User: The target is a bacterial DUF2786 domain-containing protein.

Target sequence: MYRSHNQTQDRAQQALTNQAIDLVVAAAGKGWSPYDLLHVLGTASHPILFRAAPRIPARITSPALRKDWLMLAPPKRASISVPKTKLRAIVDQLAKLPLLRDTELLAGAPGTKSAGGGSKQEKIREKVANLLRKAESTPFEDEADALIAKAQSLQQRYRIDEVLDADQVDCLARRVYIHTPYVKHQATLLGVIAHHNGCATVLVHGKGLASVIGSATDTAHVAQLFDSLNRQCDWYMRSGNGAAEARRRGDTAAYRRSFLLAYAARIGELLDEANFEGLADAANEHSAENGNDAAGRELARRAIPALYDRQVKSEETRNRLFPHLSSMSLSASSWAGVNDGVNAAEKSCFSGDSRGLDGPREVAS

Starting minibinder: SNEKHRYEIVFYRPAYQVKTTVELLGIDADAVEVVEDLDPDGDPITVLTGPLTEEDLMLLLPFGHVPGDPRRARARRID

This is the structural model for those sequences.
């Protein structure tokens, strides 16, 4: 009697586990990596993902996905059964996973192939990383903004050199994870960063998974900048007088949503200005090096359409991969238009916060 | 070709960027007028008016593409 009850519970849990494994194999065929699934399902799914990995056919995954599934580390406690309630939630989530059409263009792991020392790209990436670390460590928002603008200007001047020097570059896709809560509001920042760096974005609705589409150089910079700025935003959002006031009024969620949108708008203005100054500086420096104004004019006349063509190619690639952007990409279209709503949200945020919201602003013209 | 015609170009960019870009591109800044205005929905725009070549348009219209904004710069011939 006692053993019969335990055997019935074990069989039910084993059946759910087998169902979850089958659904993971199906998800891998839809373009989901083990790290995407760990993000969406949580670390409790790790044993199931590990057991599913040997069953995934190599030829239906991209080279990047195949590598990720082959390299998946074993869970800390191998073969441990997942609690039945978590297991049912995992099965339900797996059954709802959409096809990820960016799979054909997925980037490999950053730096794995092009780790050659001394490349101009690697030097710029290191300088950007140093500037962003300084921006994260300063208590002064104006200093942080200046460091972010300098990092962006360096990247823009490199992008100008790249577009003037190279034939067409291929687009790739780079996945970025966004943690709850406020996924859509955080994704607005990602969209702003991507759009000012020649990239297009898609948000997988309800999953905290985004795809950034663009050149290898541009997508790497977008990921780097988003990771740093999202941390800085989180610090400012939680540490100001406005945060304390919102807590006293029971208003924290509304305050934070408004803050995230206002921060994204401020970053958009900052990056746009840095990009514009980077172009002007590149043209003026070129004229000075050549001893005539015509050299800088020729640079600007070549760079402006070339940078535009990069953005168009990224958008066209996104639209080819995701031809019906209704449910999944509605947030991406909303990201492009969200800047108008941010002005109202900024006014709400500024009422009590001097650090996160007092950065230099120009009225949107 | 190199023939100039009078155009009106509407930008969803601030006037300082339009003015500076005109100068960077080598377009005669004294020959064009750049003014701030509002579109029919009340949104801020910058209007550039003056003699431009087709080459000038092919440079200014891509510049007028604001990243992430579905609204595009638009030009019409007015002579």
């Amino acid at each position: 009697m006692y053993r019969s009850h335990n055997q019935t519970q074990d069989r039910a849990q084993q059946a759910l586990t087998n169902q979850a494994i089958d659904l993971v194999v199906a998800a891998a065929g839809k373009g989901w990596s083990p790290y995407d699934l760990l993000h969406v399902l949580g670390t409790a799914s790790h044993p199931i993902l590990f057991r599913a990995a040997p069953r995934i056919p190599a030829r239906i995954t991209s080279p990047a996905l195949r590598k990720d599934w082959l390299m998946l580390a074993p869970p800390k406690r191998a073969s441990i059964s997942v609690p039945k309630t978590k297991l049912r939630a995992i099965v339900d989530q797996l059954a709802k996973l959409p096809l990820l059409r960016d799979t054909e263009l997925l980037a490999g792991a950053p730096g794995t192939k092009s780790a050659g020392g001394g490349s101009k790209q690697e030097k710029i990436r290191e300088k950007v990383a140093n500037l962003l670390r300084k921006a994260e460590s300063t208590p002064f928002e104006d200093e942080a903004d200046a460091l972010i603008a300098k990092a962006q200007s360096l990247q823009q001047r490199y992008r100008i050199d790249e577009v003037l020097d190279a034939d067409q570059v291929d687009c790739l896709a780079r996945r970025v994870y966004i943690h709850t809560p406020y996924v859509k509001h955080q994704a607005t920042l990602l969209g702003v960063i991507a759009h000012h760096n020649g990239c297009a974005t898609v948000l997988v609705h309800g999953k905290g998974l985004a795809s950034v589409i663009g050149s290898a150089t541009d997508t790497a910079h977008v990921a780097q900048l988003f990771d740093s700025l999202n941390r800085q935003c989180d610090w400012y959002m939680r540490s100001g007088n406005g945060a304390a006031e919102a807590r006293r009024r029971g208003d924290t969620a509304a305050y934070r949503r408004s803050f995230l949108l206002a921060y994204a708008a401020r970053i958009g203005e900052l990056l746009d200005e840095a990009n514009f100054e980077g172009l002007a500086d590149a043209a003026n420096e070129h004229s000075a090096e050549n001893g005539n104004d015509a050299a800088g004019r020729e640079l600007a006349r070549r760079a402006i359409p070339a940078l535009y063509d990069r953005q168009v190619k990224s958008e066209e690639t996104r639209n080819r991969l995701f031809p019906h952007l209704s449910s999944m990409s509605l947030s991406a279209s909303s990201w492009a238009g969200v800047n108008d709503g941010v002005n109202a949200a900024e006014k709400s945020c500024f009422s009590g916060d001097s650090r996160g919201l007092d950065g230099p602003r120009e009225v949107a013209s | 070709s190199n023939e100039k015609h009078r155009y009106e170009i509407v930008f969803y960019r601030p006037a300082y960027q339009v003015k500076t870009t005109v100068e960077l591109l080598g377009i005669d800044a004294d020959a064009v007028e750049v003014v701030e205005d509002l579109d029919p929905d009340g949104d801020p725009i910058t209007v550039l008016t003056g003699p431009l070549t087709e080459e000038d348009l092919m440079l200014l219209l891509p510049f007028g593409h604001v990243p992430g904004d579905p609204r595009r710069a638009r030009a019409r011939r007015i002579d």

Every structure and outcome here reflects a computed prediction of the interface, not a laboratory measurement.

Binder L25, in helix 1, rests against target A300, R301 and I304, and has a backbone hydrogen bond to R301. Would L25→E make the binder better?

Reply: Probably not; predicted binding is far worse. The variant cannot be placed reliably on the target, so its contacts are unknown. A likely cause is that glutamate brings a charge, costly to strip of water, into a spot where leucine makes nonpolar contacts. The starting sequence remains the working design.

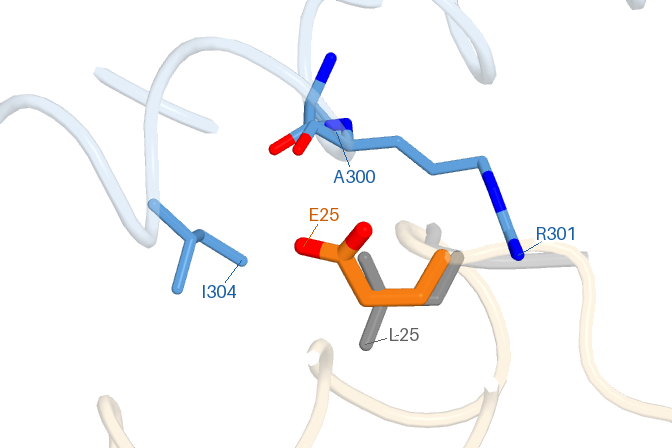
L25→E laid onto the earlier pose, with the old side chain in gray, the new one in orange, and target A300, R301 and I304 in blue. Each close-up shows one of several predicted models, with close polar atoms joined by dashes; the discussion ignores those that don't recur across predictions.

User: L25→Y offers that same patch an aromatic ring. Would this variant bind better or worse than the working design?

Reply: Far worse, by prediction, and again no trustworthy binding arrangement emerges. Since both a charged and a bulky aromatic replacement fare badly, the site probably depends on leucine's size and shape as well as its nonpolar character. L25 stays.

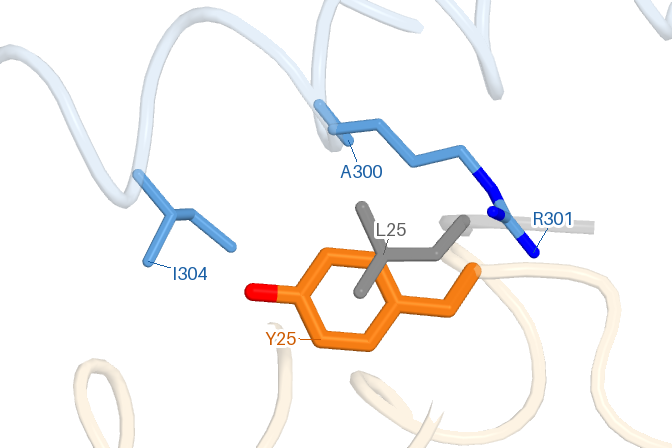
L25→Y beside target A300, R301 and I304.

User: Binder R72 sits in a loop and has no consistent contact with the target. Is binding lost with R72→E?

Reply: No, it is predicted to stay about the same. The binder shifts on the target, but E72 finds no lasting partner either, which may explain why reversing the charge matters little in this design. The substitution is not kept.

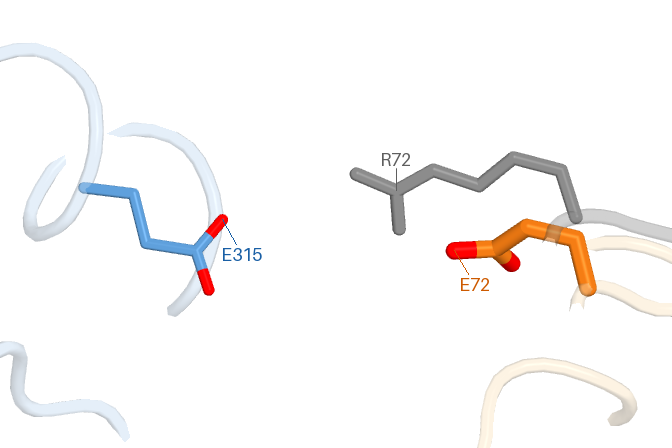
R72→E, shown with target E315.

User: Binder loop residue P67 lies against target H195 and H196. In which direction, if any, does binding change with P67→F?

Reply: Upward: modelled binding improves. The binder repositions, and F67 lies against target N275 and L279. Binder F63 gains contact with target I304, and binder V66 with target L307 and Y308, while binder L25 loses I304. The larger ring probably helps seat this stretch on a mostly nonpolar helical surface, though removing proline's backbone constraint may also contribute. P67→F enters the working design.

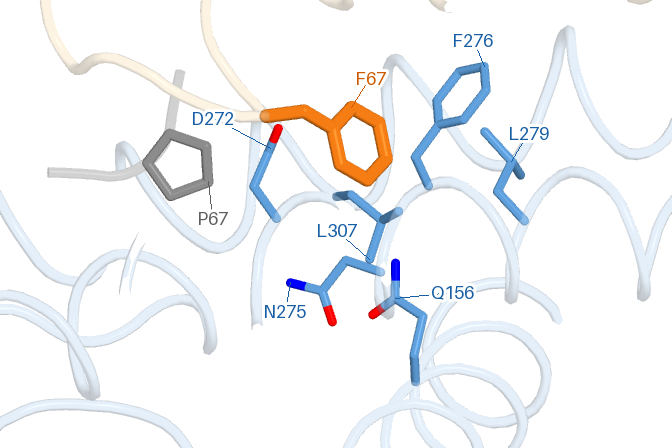
P67→F with the old binder laid onto the new pose, among target Q156, D272, N275, F276, L279 and L307.

User: Binder R71, also in a loop, sits near another positive charge, target R355. Would R71→Y make the binder better?

Reply: Probably not; it looks far worse in the prediction. Y71 has no stable target contact, and the binder moves. Binder Y16 gains a hydrogen bond to target E273, and binder L25 and H65 meet target I304 and H195, respectively. However, binder F63 loses I304, and V66 comes away from target L307 and Y308.

That lost packing may outweigh any relief from charge repulsion, although the contacts don't explain why the binder moves. R71 stays.

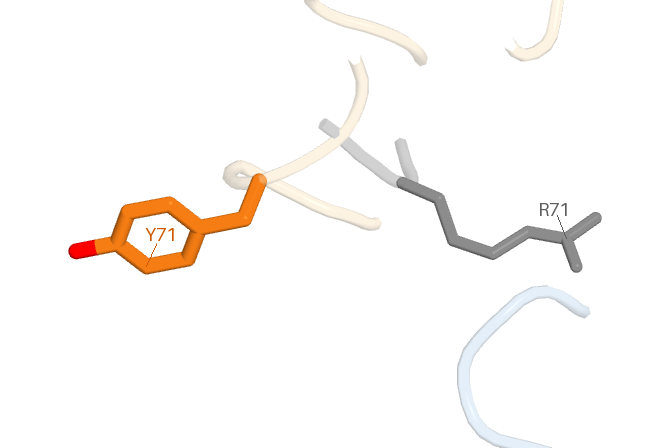
R71→Y with the old binder laid onto the new pose and no target residue near enough to draw.

User: Binder P62, in helix 2, touches target Y308. Would the P62→Q variant bind better or worse than the working design?

Reply: Better, according to the prediction. Q62 keeps Y308 and also reaches target P305. Elsewhere, binder D56 gains a salt bridge with target R301, while binder Q17 loses its hydrogen bond to target D272. A longer side chain plausibly covers more of the target helix, and replacing proline restores a backbone NH that may steady the binder's own helix. P62→Q is carried forward.

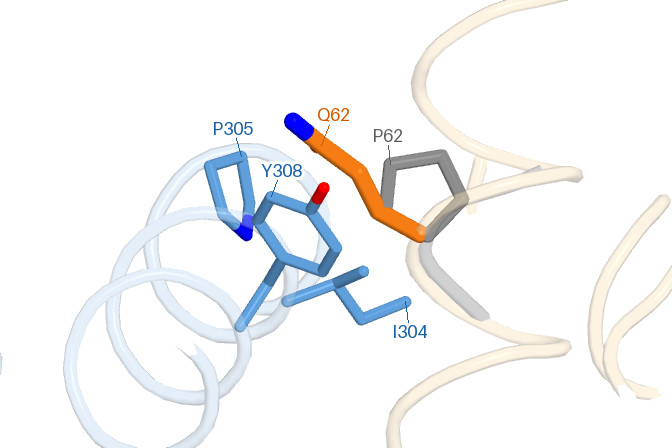
P62→Q beside target I304, P305 and Y308.

User: Binder T20, in helix 1, leans on target F276. Is binding lost with T20→E?

Reply: No, computed binding is preserved at about the same level. E20 still touches F276, perhaps through the nonpolar stem of its side chain. Binder L24 trades target A280 for L279 and A300, binder L25 regains target I304, and binder Q17 loses F276. These changes seem to balance out, and T20 is retained.

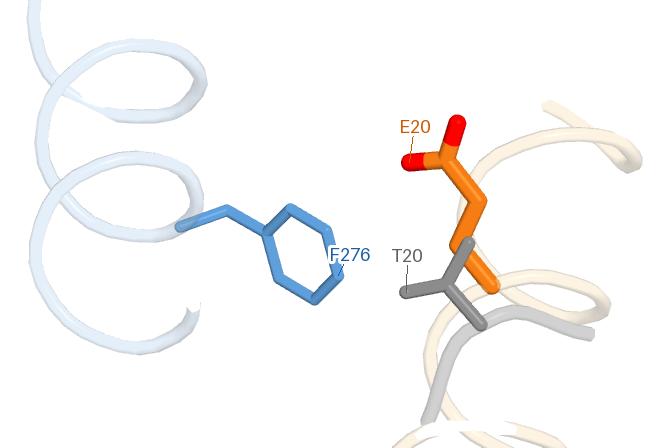
T20→E next to target F276.

User: Binder A29 is a loop residue with no persistent target contact. Which way, if at all, does A29→P move binding?

Reply: Neither way, as predicted. P29 also makes no regular contact, and the loop apparently accepts a stiffer residue without consequence for the interface. The working design keeps A29.

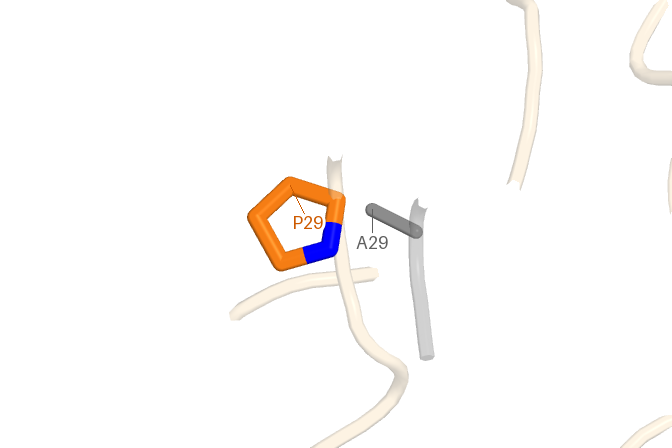
A29→P, with no target residue close enough to show.

User: In the working design, binder Y16 in helix 1 only grazes target E273 and F276. Would Y16→W make the binder better?

Reply: Probably not; predicted binding looks unchanged. W16 does settle against F276, but the larger ring brings no clear benefit, and the contacts don't say why. Y16 stays.

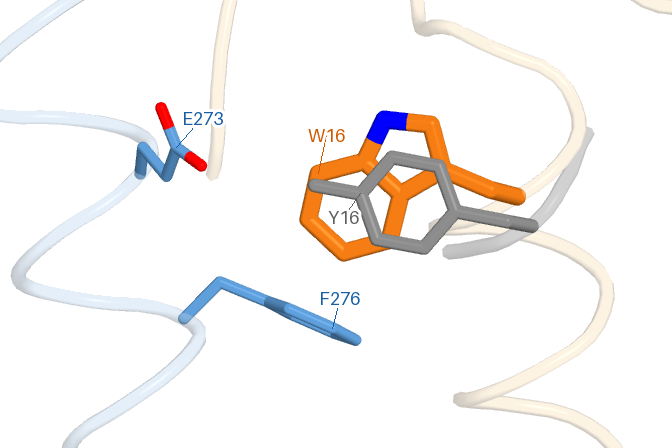
Y16→W near target E273 and F276.

User: Back at binder T20, which touches target F276, would the T20→V variant bind better or worse than the working design?

Reply: Neither; it is expected to bind about the same. Valine swaps threonine's hydroxyl for a methyl group and still meets F276. Threonine, glutamate and valine all make this contact and fare alike, suggesting that the position is fairly indifferent to polarity. T20 remains.

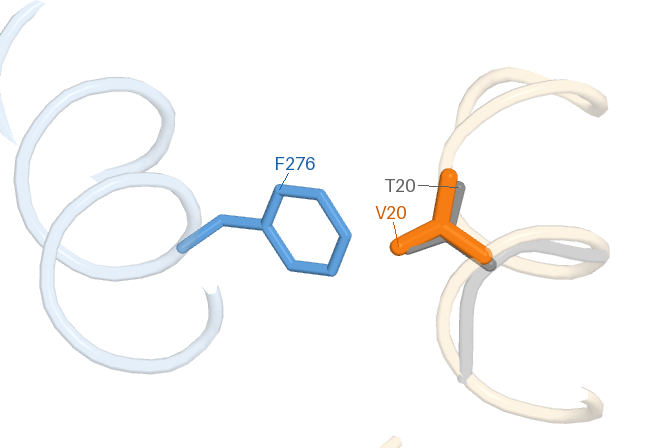
T20→V next to target F276.

User: Binder Q62 lies along target P305 and Y308. Is binding lost with Q62→E?

Reply: No, it holds about level in the prediction. E62 touches the same residues. Glutamate and glutamine have nearly the same shape, so the earlier gain over proline probably comes from reach or backbone behavior, with no special need for the amide. Q62 is kept.

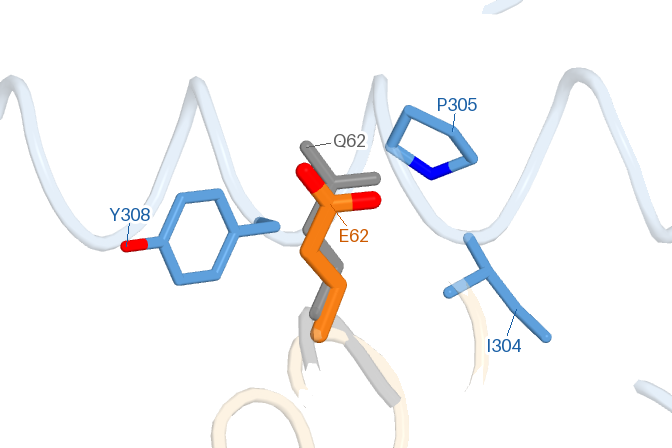
Q62→E beside target I304, P305 and Y308.

User: Binder loop residue R13 forms a salt bridge with target D272, and binder L59 in helix 2 contacts target R301 and P305. With R13→T and L59→V together, what is the direction of any change in binding?

Reply: Upward: predicted binding improves. T13 gives up the salt bridge and has no regular target partner, while V59 now rests on target I304. Binder Q17 recovers its hydrogen bond to target D272, and binder P70 gains contact with target H195.

The smaller valine may fit the target helix more snugly, and removing arginine may leave D272 available to Q17. Neither substitution appears alone, so neither can take the credit. Both join the working design.

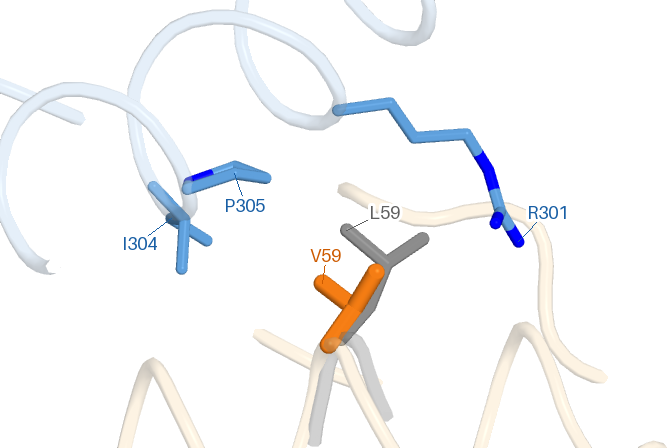
L59→V beside target R301, I304 and P305.

User: Binder E55, in helix 2, makes a salt bridge with target R301. Would E55→M make the binder better?

Reply: Probably not; modelled binding looks unchanged. M55 cannot form the salt bridge and only brushes R301. Binder D56 also pairs with that arginine, which may make the charge at 55 dispensable. E55 stays.

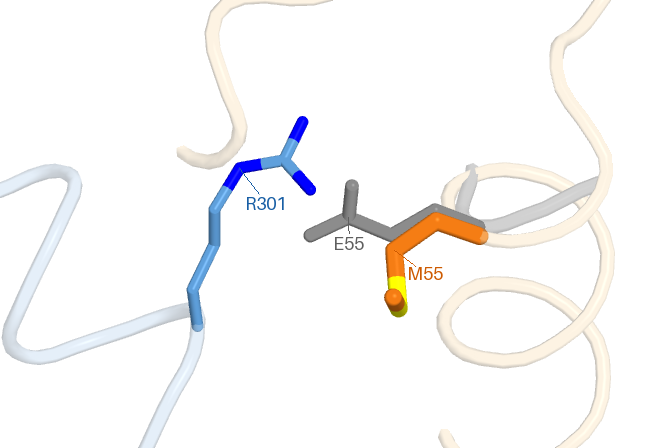
E55→M next to target R301.

User: Which design is best overall?

Reply: The one carrying R13→T, L59→V, P62→Q and P67→F. It is predicted to bind far better than the starting design, and its interface is modelled with confidence.

Final sequence: SNEKHRYEIVFYTPAYQVKTTVELLGIDADAVEVVEDLDPDGDPITVLTGPLTEEDLMVLLQFGHVFGDPRRARARRID

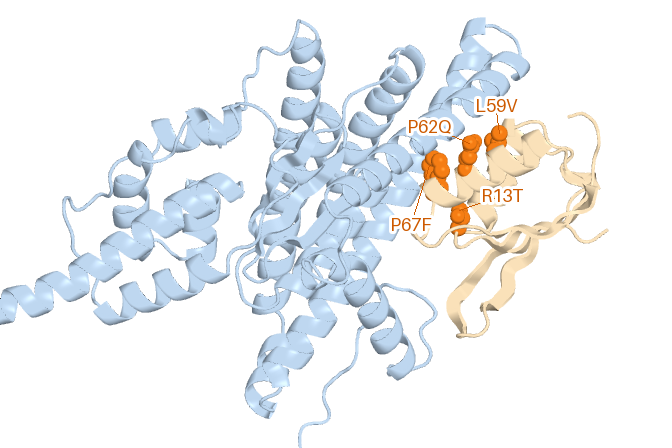
The whole final complex, with the target in pale blue, the binder in pale orange, and side chains that differ from the start as orange spheres.

User: What does this target want from a binder?

Reply: The predictions favor broad, mostly nonpolar contact with the target's helical surface, around F276, L279 and A280 and from A300 to Y308. On the binder, that means leucine at 25, an aromatic ring at 67, and a longer side chain such as glutamine or glutamate at 62. Binder L24, F63 and V66 add hydrophobic packing, though no variant tests them. Valine at 59 and threonine at 13 are supported only as a pair.

Polar contacts complete the modelled interface. Binder Q17 and the G68 backbone hydrogen-bond to target D272, binder E55 and D56 pair with target R301, and binder H65 and R72 engage target E315. The early tolerance of R72→E may therefore not carry over to the final design.

The substitutions tried at binder positions 16, 20, 29 and 55 make little difference. The predictions argue against glutamate or tyrosine at 25, a return to proline at 62 or 67, and tyrosine in place of R71, even though that arginine sits near a like charge.